The starting design is a nanobody that sits against an MmcQ/YjbR family DNA-binding protein from Bacteroidales, possibly a single domain of it. All three CDR loops touch the target, covering its N-terminal helix and the neighbouring strands and loops. Every structure and binding outcome here comes from computation, not experiment.

Target sequence: MNIEDVRYYALGLGDVTEDMFAENWLSFRVGGKWFLLVWLESPEPRVAVKLPPEVGLELRERYPGVQPAYHMNKSHWNDLYLERLGDGFIREQIARSYRLVSDSLPKRGNRENGKGRT

Starting nanobody: QVQLQESGGGLVQAGGSLRLSCAASGSTSRILSMGWYRQAPGKEREFVAGILGKGYTFYADSVKGRFTISRDNDTVYLQMNSLKPEDTAVYYCAASLARRSGRSLRVDYWGQGTQVTVSS

Modelled complex:
């Protein structure tokens, strides 16, 4: 998968908003909260996803292509190196991040839009 | 309301080079990705090269190492080197916007196309 493929996968998950900030960061939000971030100037293509800390630790031990996020809080955020990992695995971790963030949202429909969380 | 205008097509000998340009106009502030597709007679339109934001480039395998995409504001360029007869096609500029969920289409706007013909 390249970053364009990741972009369209994330947009297909439902209720996703895509934005660019600082002219070189691509962000994906559900309920106003980040679940996927991309630094477009990375020498090696990578995407950052939010995972439970214990899941992130396990994946980093098993997969050289999973690393603590370079630019984000390292306890939850992990970089997925797209050229080192299989497409199905990348999709799975993006979907896991989406569900983690989506499940943390208020259920009464009174969400405040526009706030990003790490 | 984005308009795309291609230029730079033409006839060239195999091994030669061409540079395509595409200028975007209109409501361009939401353009996130620009790129090139091509269509030979009787074939489906296929991806050639793209640029996301200012610097992330990606290519079809058939053109890697021969073609270079670049972007300057709302203009995208395709430098085509070491051209082959199989590169003969109409080349289309494409633009994609930043968007919300619900669409699987990769291209929001197309240009009218420019012919590239590579003679053997």

Numbering runs sequentially along each chain rather than following an antibody scheme. All mutations are in the binder, and each mutant is built on and compared with the reference, the best design so far.

## Mutant 1

In CDR2, binder Gly53 grazes target Met20 and Leu40, while Tyr56 hydrogen-bonds to the target's Ile3 backbone and packs against Ile3, Leu40 and Pro45. In CDR3, Ser96 brushes target Arg7 and Tyr8. What follows from glycine 53 to alanine, tyrosine 56 to phenylalanine and serine 96 to glycine together?

Predicted binding is far weaker. The nanobody adopts a different pose, with none of the new residues in steady contact. Losing the tyrosine hydroxyl may contribute, but this mutant cannot separate the causes.

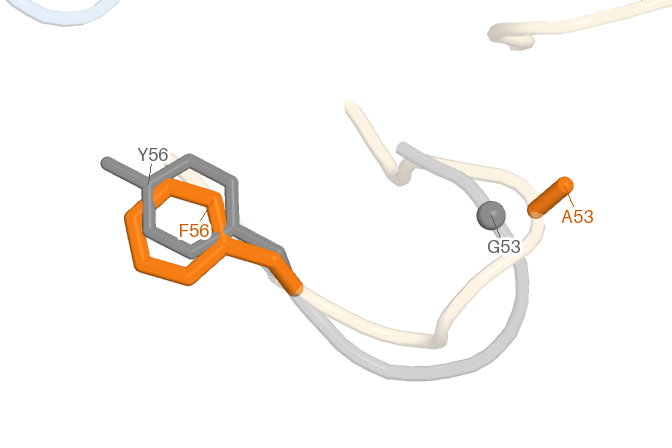
Tyrosine 56 to phenylalanine and glycine 53 to alanine, with the old binder laid onto the new pose, old side chains gray and new ones orange; target residues, blue in other close-ups, are too distant to draw. These views use one predicted model apiece and draw its polar contacts as dashes; only those that persist from model to model count as bonds in the text.

## Mutant 2

Leu105, in the binder's CDR3, only skims target Tyr8. What does leucine 105 to tryptophan do?

It weakens predicted binding. The larger ring still only skims Tyr8, so the bulk gains no packing, though the contacts do not explain the loss.

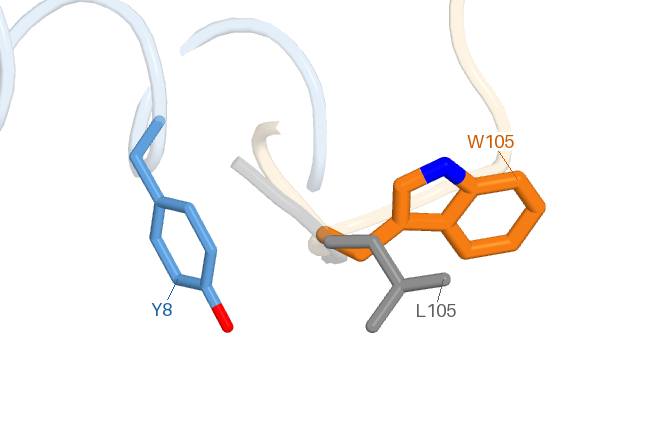
Leucine 105 to tryptophan, with target Tyr8.

## Mutant 3

Binder Gly102, in CDR3, lightly touches target Leu11. How does glycine 102 to serine fare?

Predicted binding is about the same, and the reference stays. Ser102 makes a backbone-to-backbone hydrogen bond with Leu11, and binder Ser96 gains a bond to target Arg7. Binder Ser101, however, stops packing against target Asp15 and Val16, so gains and losses may cancel.

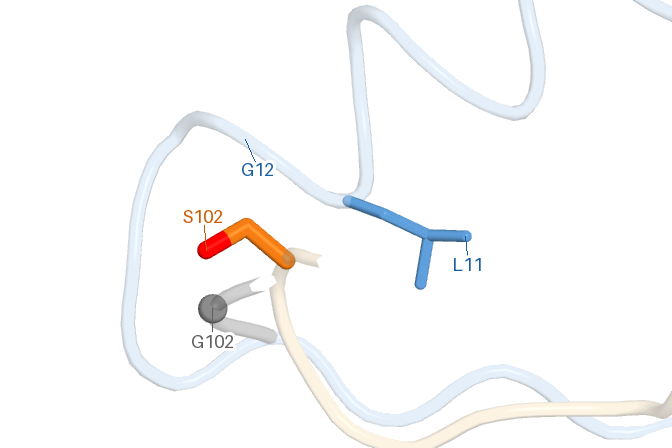
Glycine 102 to serine, with target Leu11 and Gly12.

## Mutant 4

In CDR1, binder Leu32 rests against target Arg7, Glu18, Met20 and Leu26. In CDR3, the Leu97 backbone hydrogen-bonds to target Arg7. Binder Arg99 lies near that like charge, packs against target Leu11 and bonds through its backbone to Glu18. What comes of leucine 32 to tyrosine, leucine 97 to isoleucine and arginine 99 to glutamate?

Predicted binding is much weaker, and no reliable pose emerges. Tyrosine might crowd the leucine's site, or glutamate might repel target Glu18, but neither is tested alone.

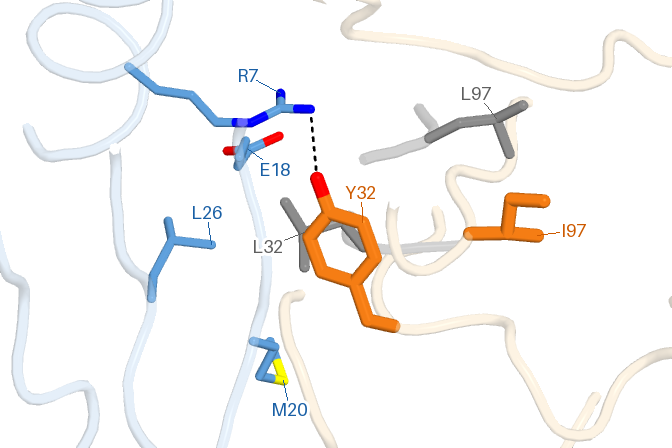
Leucine 32 to tyrosine and leucine 97 to isoleucine, with target Arg7, Glu18, Met20 and Leu26.

## Mutant 5

Binder Leu52, in CDR2, packs against target Leu40. What is the effect of leucine 52 to phenylalanine?

The mutant is predicted to bind more weakly. Phe52 keeps Leu40 and also reaches target Ile3, Glu4 and Arg7, but binder Leu32 loses its packing against Arg7. The ring may make its new contacts at a neighbour's expense.

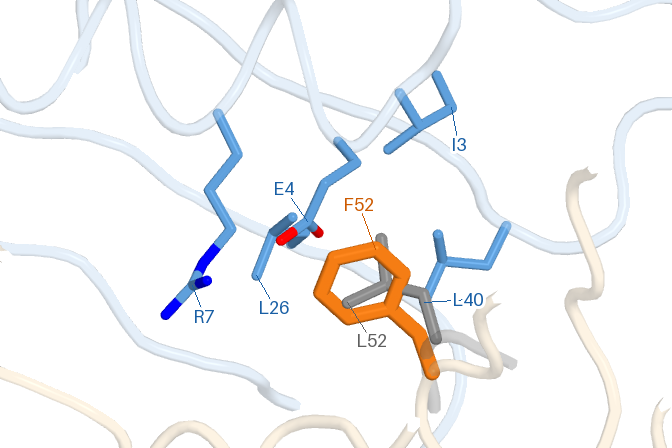
Leucine 52 to phenylalanine, with target Ile3, Glu4, Arg7, Leu26 and Leu40.

## Mutant 6

Binder Tyr56 holds target Ile3, Leu40 and Pro45, nearby Phe58 lies against target Glu4, and Ala98 in CDR3 grazes target Arg7 and Glu18. How do tyrosine 56 to leucine, phenylalanine 58 to arginine and alanine 98 to proline work out together?

Predicted binding weakens. Leu56 keeps only the Ile3 packing, Arg58 touches Glu4 without a salt bridge, and Pro98 packs against Glu18. Binder Leu32 also leaves target Arg7. The lost tyrosine contacts are a plausible cause, though not an isolated one.

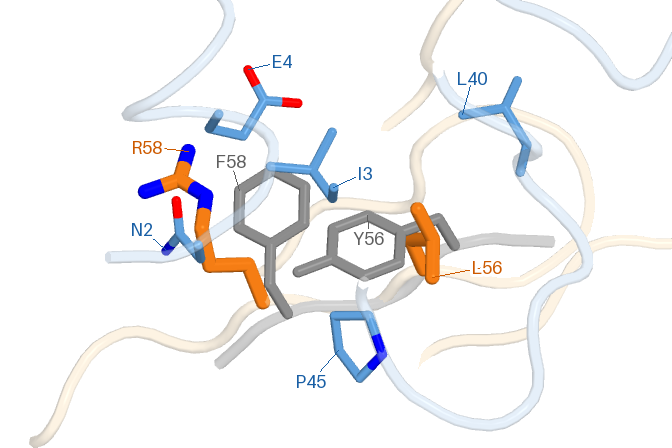
Tyrosine 56 to leucine and phenylalanine 58 to arginine, with target Asn2, Ile3, Glu4, Leu40 and Pro45.

## Mutant 7

Binder Leu52 meets target Leu40 in a hydrophobic contact. What about leucine 52 to aspartate?

Predicted binding becomes far weaker, with no dependable pose. Burying a carboxylate against a nonpolar surface is probably costly. Together with the phenylalanine result, this suggests a site suited to a medium-sized hydrophobic residue.

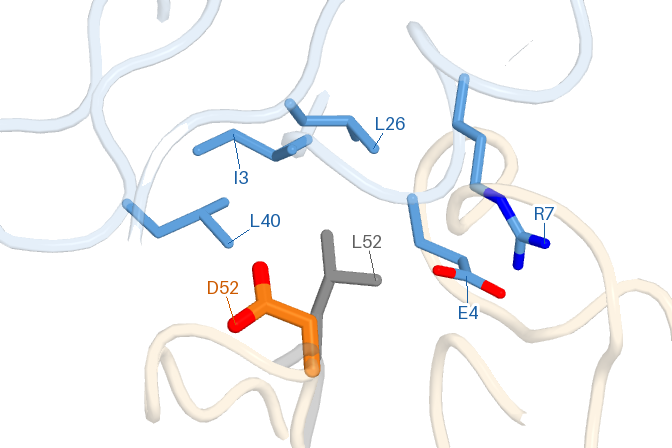
Leucine 52 to aspartate, laid onto the reference pose, with target Ile3, Glu4, Arg7, Leu26 and Leu40.

## Mutant 8

Binder Tyr56 both packs against the target and hydrogen-bonds to its Ile3 backbone. What does tyrosine 56 to leucine do alone?

Predicted binding is much weaker, and the pose is uncertain. Leucine offers neither the ring nor the hydroxyl, which likely explains this. Mutant 6 suffers less with the same mutation, so its other changes may partly compensate.

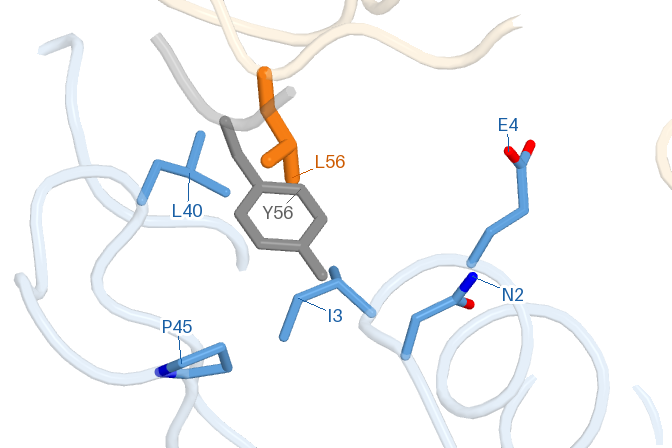
Tyrosine 56 to leucine, with target Asn2, Ile3, Glu4, Leu40 and Pro45.

## Mutant 9

Binder Ala98 makes only glancing contact with target Arg7 and Glu18. Where does alanine 98 to glycine lead?

It leads to weaker predicted binding. Gly98 just brushes Glu18, and losses spread: binder Leu32 leaves target Arg7, Tyr56 loses its bond to target Ile3, and Arg99 gives up a backbone bond to target Glu18. Glycine's flexibility may loosen CDR3 and unsettle the wider fit.

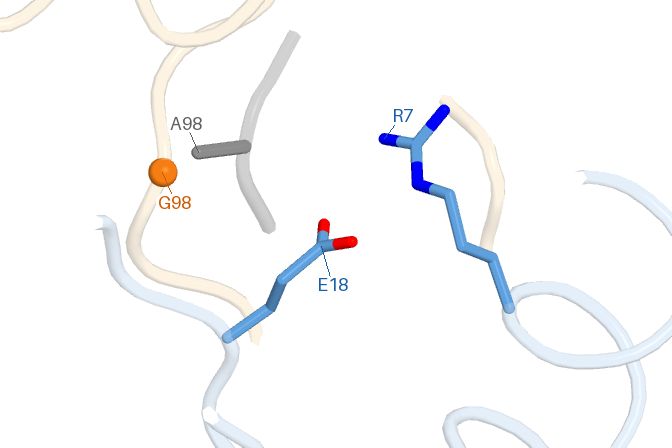
Alanine 98 to glycine, with target Arg7 and Glu18.

## Mutant 10

In CDR3, binder Ser101 hydrogen-bonds to the target backbone at Leu11, Asp15 and Val16, and packs along Gly14 to Val16. Binder Ser96 grazes target Arg7 and Tyr8, and Ser104 grazes Tyr8. What results from serine 96 to asparagine, serine 101 to threonine and serine 104 to threonine?

The combination is weaker in predicted binding. Asn96 and Thr104 have no lasting contact, Thr101 merely brushes target Val16 and Thr17, and binder Arg99 leaves target Leu11. CDR3 appears to sit less closely, but no single mutation can be blamed.

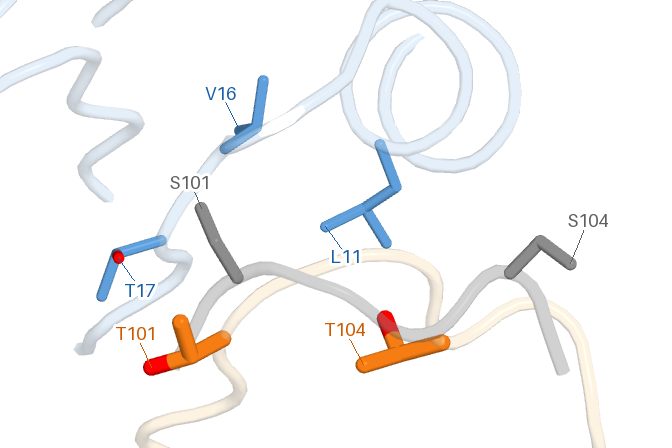
Serine 101 to threonine and serine 104 to threonine, with the old binder laid onto the new pose and target Leu11, Val16 and Thr17 drawn.

## Mutant 11

Binder Arg106, in CDR3, forms a salt bridge with target Asp5, packs against Tyr8 and bonds to it through the backbone. How does arginine 106 to tyrosine compare?

Predicted binding is weaker. Tyr106 finds no steady contact, probably because a neutral ring cannot replace a long, positive side chain on this acidic stretch of helix.

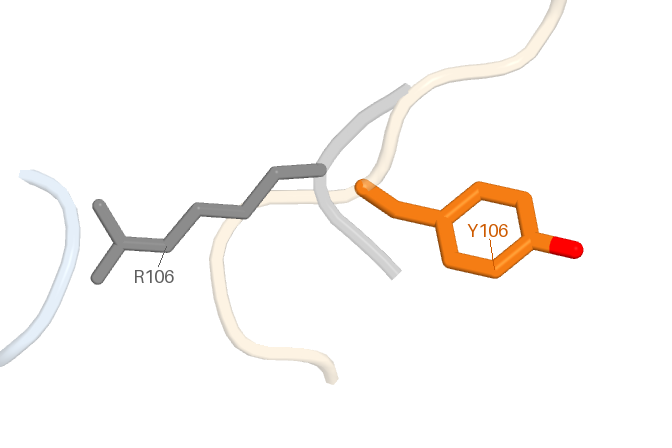
Arginine 106 to tyrosine, with the old binder laid onto the new pose and no target residue near enough to draw.

## Mutant 12

Binder Tyr56 packs against target Ile3, Leu40 and Pro45 and bonds to the Ile3 backbone. What happens with tyrosine 56 to phenylalanine alone?

The result is far weaker predicted binding, without a trustworthy pose. Only the hydroxyl is removed, which points to its hydrogen bond as an anchor. This mutation could by itself account for the outcome of mutant 1.

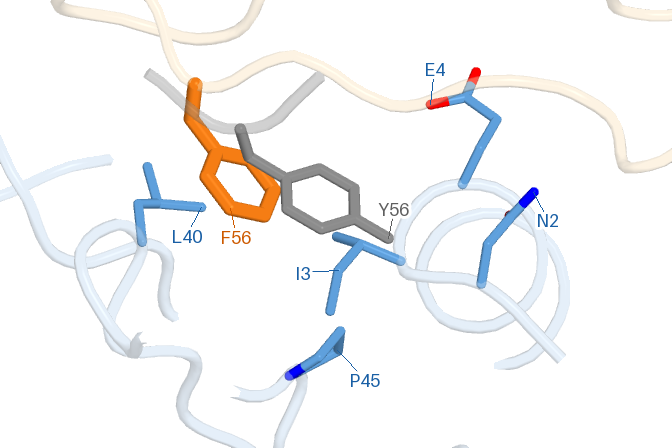
Tyrosine 56 to phenylalanine, with target Asn2, Ile3, Glu4, Leu40 and Pro45.

## Mutant 13

Binder Ala98 just reaches target Arg7 and Glu18. What does alanine 98 to isoleucine bring?

Predicted binding is stronger, and this mutant becomes the reference. Ile98 packs against Glu18, binder Phe58 gains contact with target Asn2, and binder Arg99 hydrogen-bonds to target Tyr8. The branched side chain probably fills space along the target strand and steadies the loop.

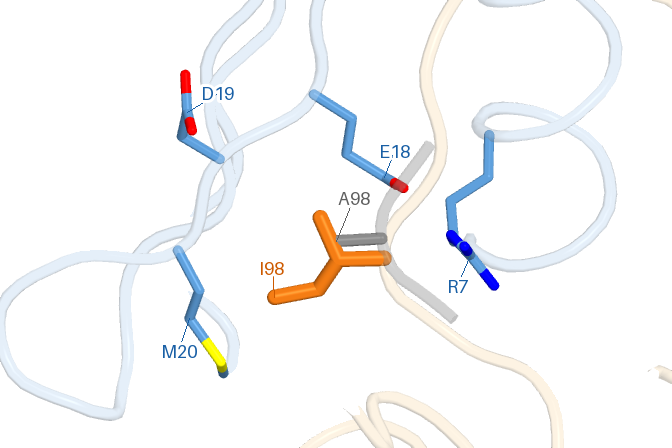
Alanine 98 to isoleucine, with target Arg7, Glu18, Asp19 and Met20.

## Mutant 14

In this reference, binder Ser104 has no steady target contact. How does serine 104 to threonine fare alone?

Predicted binding is essentially unchanged, so the mutation is not kept. Thr104 only skims target Tyr8, and its extra methyl group seems to matter little.

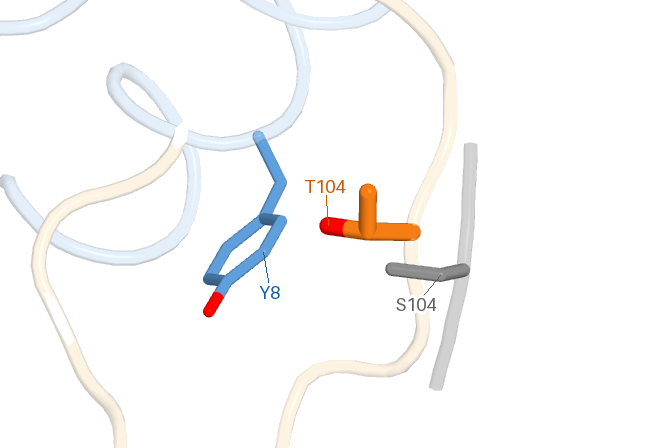
Serine 104 to threonine, with target Tyr8.

## Mutant 15

Binder Ser33, in CDR1, brushes target Glu4 and Arg7. Ile98 packs against target Glu18, and Gly102 now shares a backbone hydrogen bond with target Leu11. What follows from serine 33 to aspartate, isoleucine 98 to glycine and glycine 102 to serine?

Predicted binding is much weaker, and no convincing pose is found. Glycine is already known to be unfavorable at position 98, and aspartate might repel target Glu4, but their shares are unresolved.

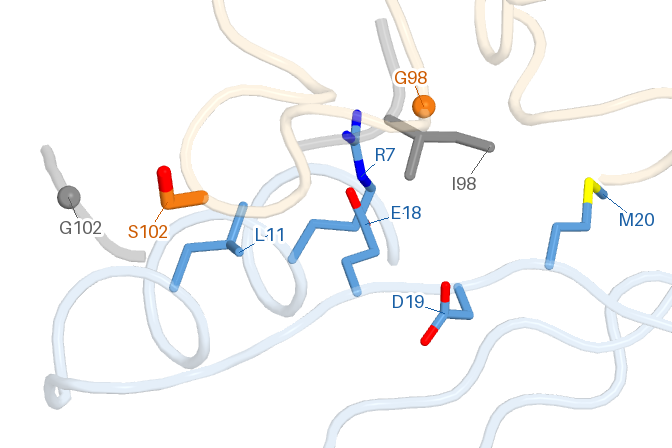
Isoleucine 98 to glycine and glycine 102 to serine, laid onto the reference pose, with target Arg7, Leu11, Glu18, Asp19 and Met20.

## Mutant 16

Binder Lys54, in CDR2, forms a salt bridge with target Glu23. In CDR3, the Leu97 backbone bonds to target Arg7, while Arg103 has no lasting contact. What comes of lysine 54 to histidine, leucine 97 to aspartate and arginine 103 to serine?

These give far weaker predicted binding and no reliable pose. Together they make the binder less positive, which may suit this largely acidic site poorly, though none is tested separately.

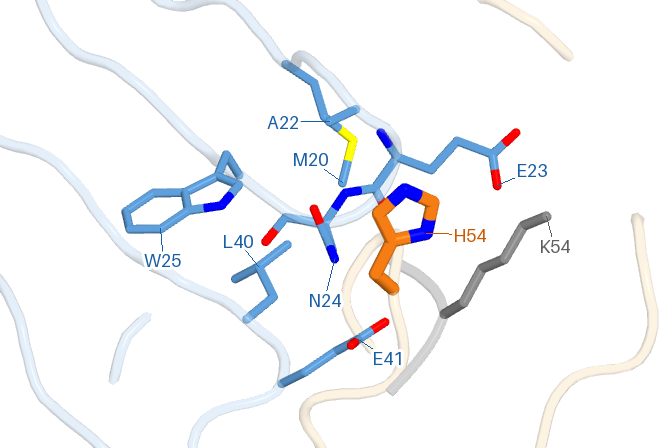
Lysine 54 to histidine, laid onto the reference pose, with nearby target residues including Met20, Glu23, Trp25 and Leu40.

## Mutant 17

Binder Ser33 lightly touches target Glu4 and Arg7. What is the effect of serine 33 to isoleucine?

It strengthens predicted binding and is carried into the reference. Ile33 packs against Arg7, plausibly along the nonpolar part of that side chain. Binder Ile98 extends to target Asp19 and Met20, and Arg106 adds a salt bridge with target Glu4. These gains apparently outweigh the loss of binder Arg99's bond to target Tyr8 and Ser101's packing on target Asp15 and backbone bond with Val16.

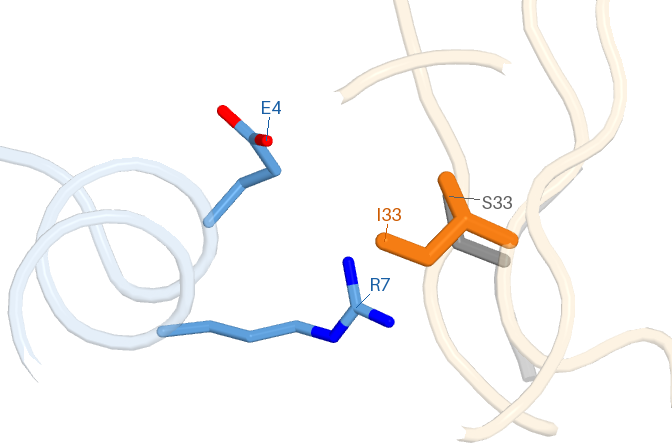
Serine 33 to isoleucine, with target Glu4 and Arg7.

## Mutant 18

Binder Phe58 lies against target Asn2 and Glu4, Ser96 grazes target Arg7, and Ser101 now only brushes target Val16. How do phenylalanine 58 to tyrosine, serine 96 to alanine and serine 101 to threonine work out together?

Predicted binding is stronger, and all three join the reference. Tyr58 and Ala96 keep the old contacts, while Thr101 has no steady one. Elsewhere, binder Ser104 bonds to the target's Tyr8 backbone, and binder Arg99 no longer sits near the like charge of target Arg7. A subtle resettling of CDR3 may explain the gain, but no one mutation can be credited.

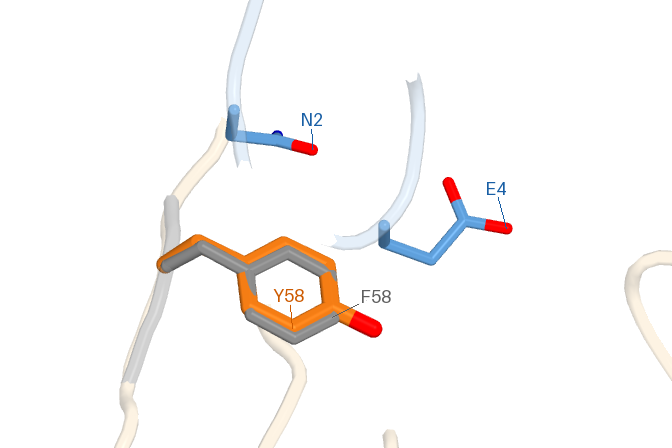
Phenylalanine 58 to tyrosine, with target Asn2 and Glu4.

## Mutant 19

Binder Ile98 now packs along target Glu18, Asp19 and Met20. What does isoleucine 98 to glycine do alone?

Predicted binding is far weaker. Gly98 only grazes Glu18, and the pose shifts. Binder Leu32 leaves target Arg7 and Leu26, and Tyr56 loses its bond to target Ile3 while gaining packing on Leu40. Binder framework residues Tyr37 and Phe47 now meet target Glu4. As in mutant 9, a side chain at position 98 seems to help seat the other loops.

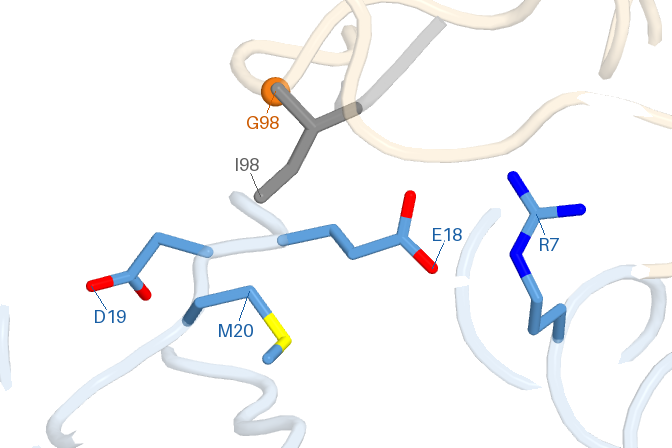
Isoleucine 98 to glycine, with target Arg7, Glu18, Asp19 and Met20.

## The best design

Mutant 18 is the best overall, with far stronger predicted binding than the start and a confidently modelled interface. It carries serine 33 to isoleucine, phenylalanine 58 to tyrosine, serine 96 to alanine, alanine 98 to isoleucine and serine 101 to threonine.

Final nanobody: QVQLQESGGGLVQAGGSLRLSCAASGSTSRILIMGWYRQAPGKEREFVAGILGKGYTYYADSVKGRFTISRDNDTVYLQMNSLKPEDTAVYYCAAALIRRTGRSLRVDYWGQGTQVTVSS

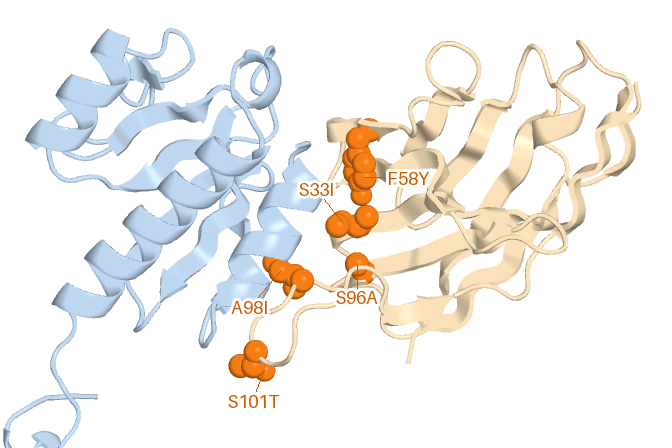
The whole final complex, with the target pale blue, the binder pale orange and side chains that differ from the start as orange spheres.

## What this target wants

The predictions favor tyrosine at binder position 56, hydrogen-bonded to the target's Ile3 backbone, and medium-sized hydrophobic side chains across the centre. Binder Ile98 lies along target Glu18 to Met20, Ile33 against Arg7, and Leu52 against Leu26 and Leu40. Binder Leu32 covers target Arg7, Met20 and Leu26, though it is never varied alone.

They also favor a positive residue at binder position 106, where arginine pairs with target Glu4 and Asp5. Other modelled contacts, whose individual worth is less certain, join binder Lys54 to target Glu23, Tyr58 to Asn2 and Glu4, Ser104 to Tyr8, and the backbones of Leu97, Arg99 and Arg100 to Arg7, Glu18 and Thr17 respectively.

The changes to avoid, on these predictions, are losing the hydroxyl at binder position 56, glycine at 98, an acid or a phenylalanine ring at 52, tryptophan at 105 and tyrosine at 106. Added bulk is favored where it packs without costing its neighbours their hold on the target.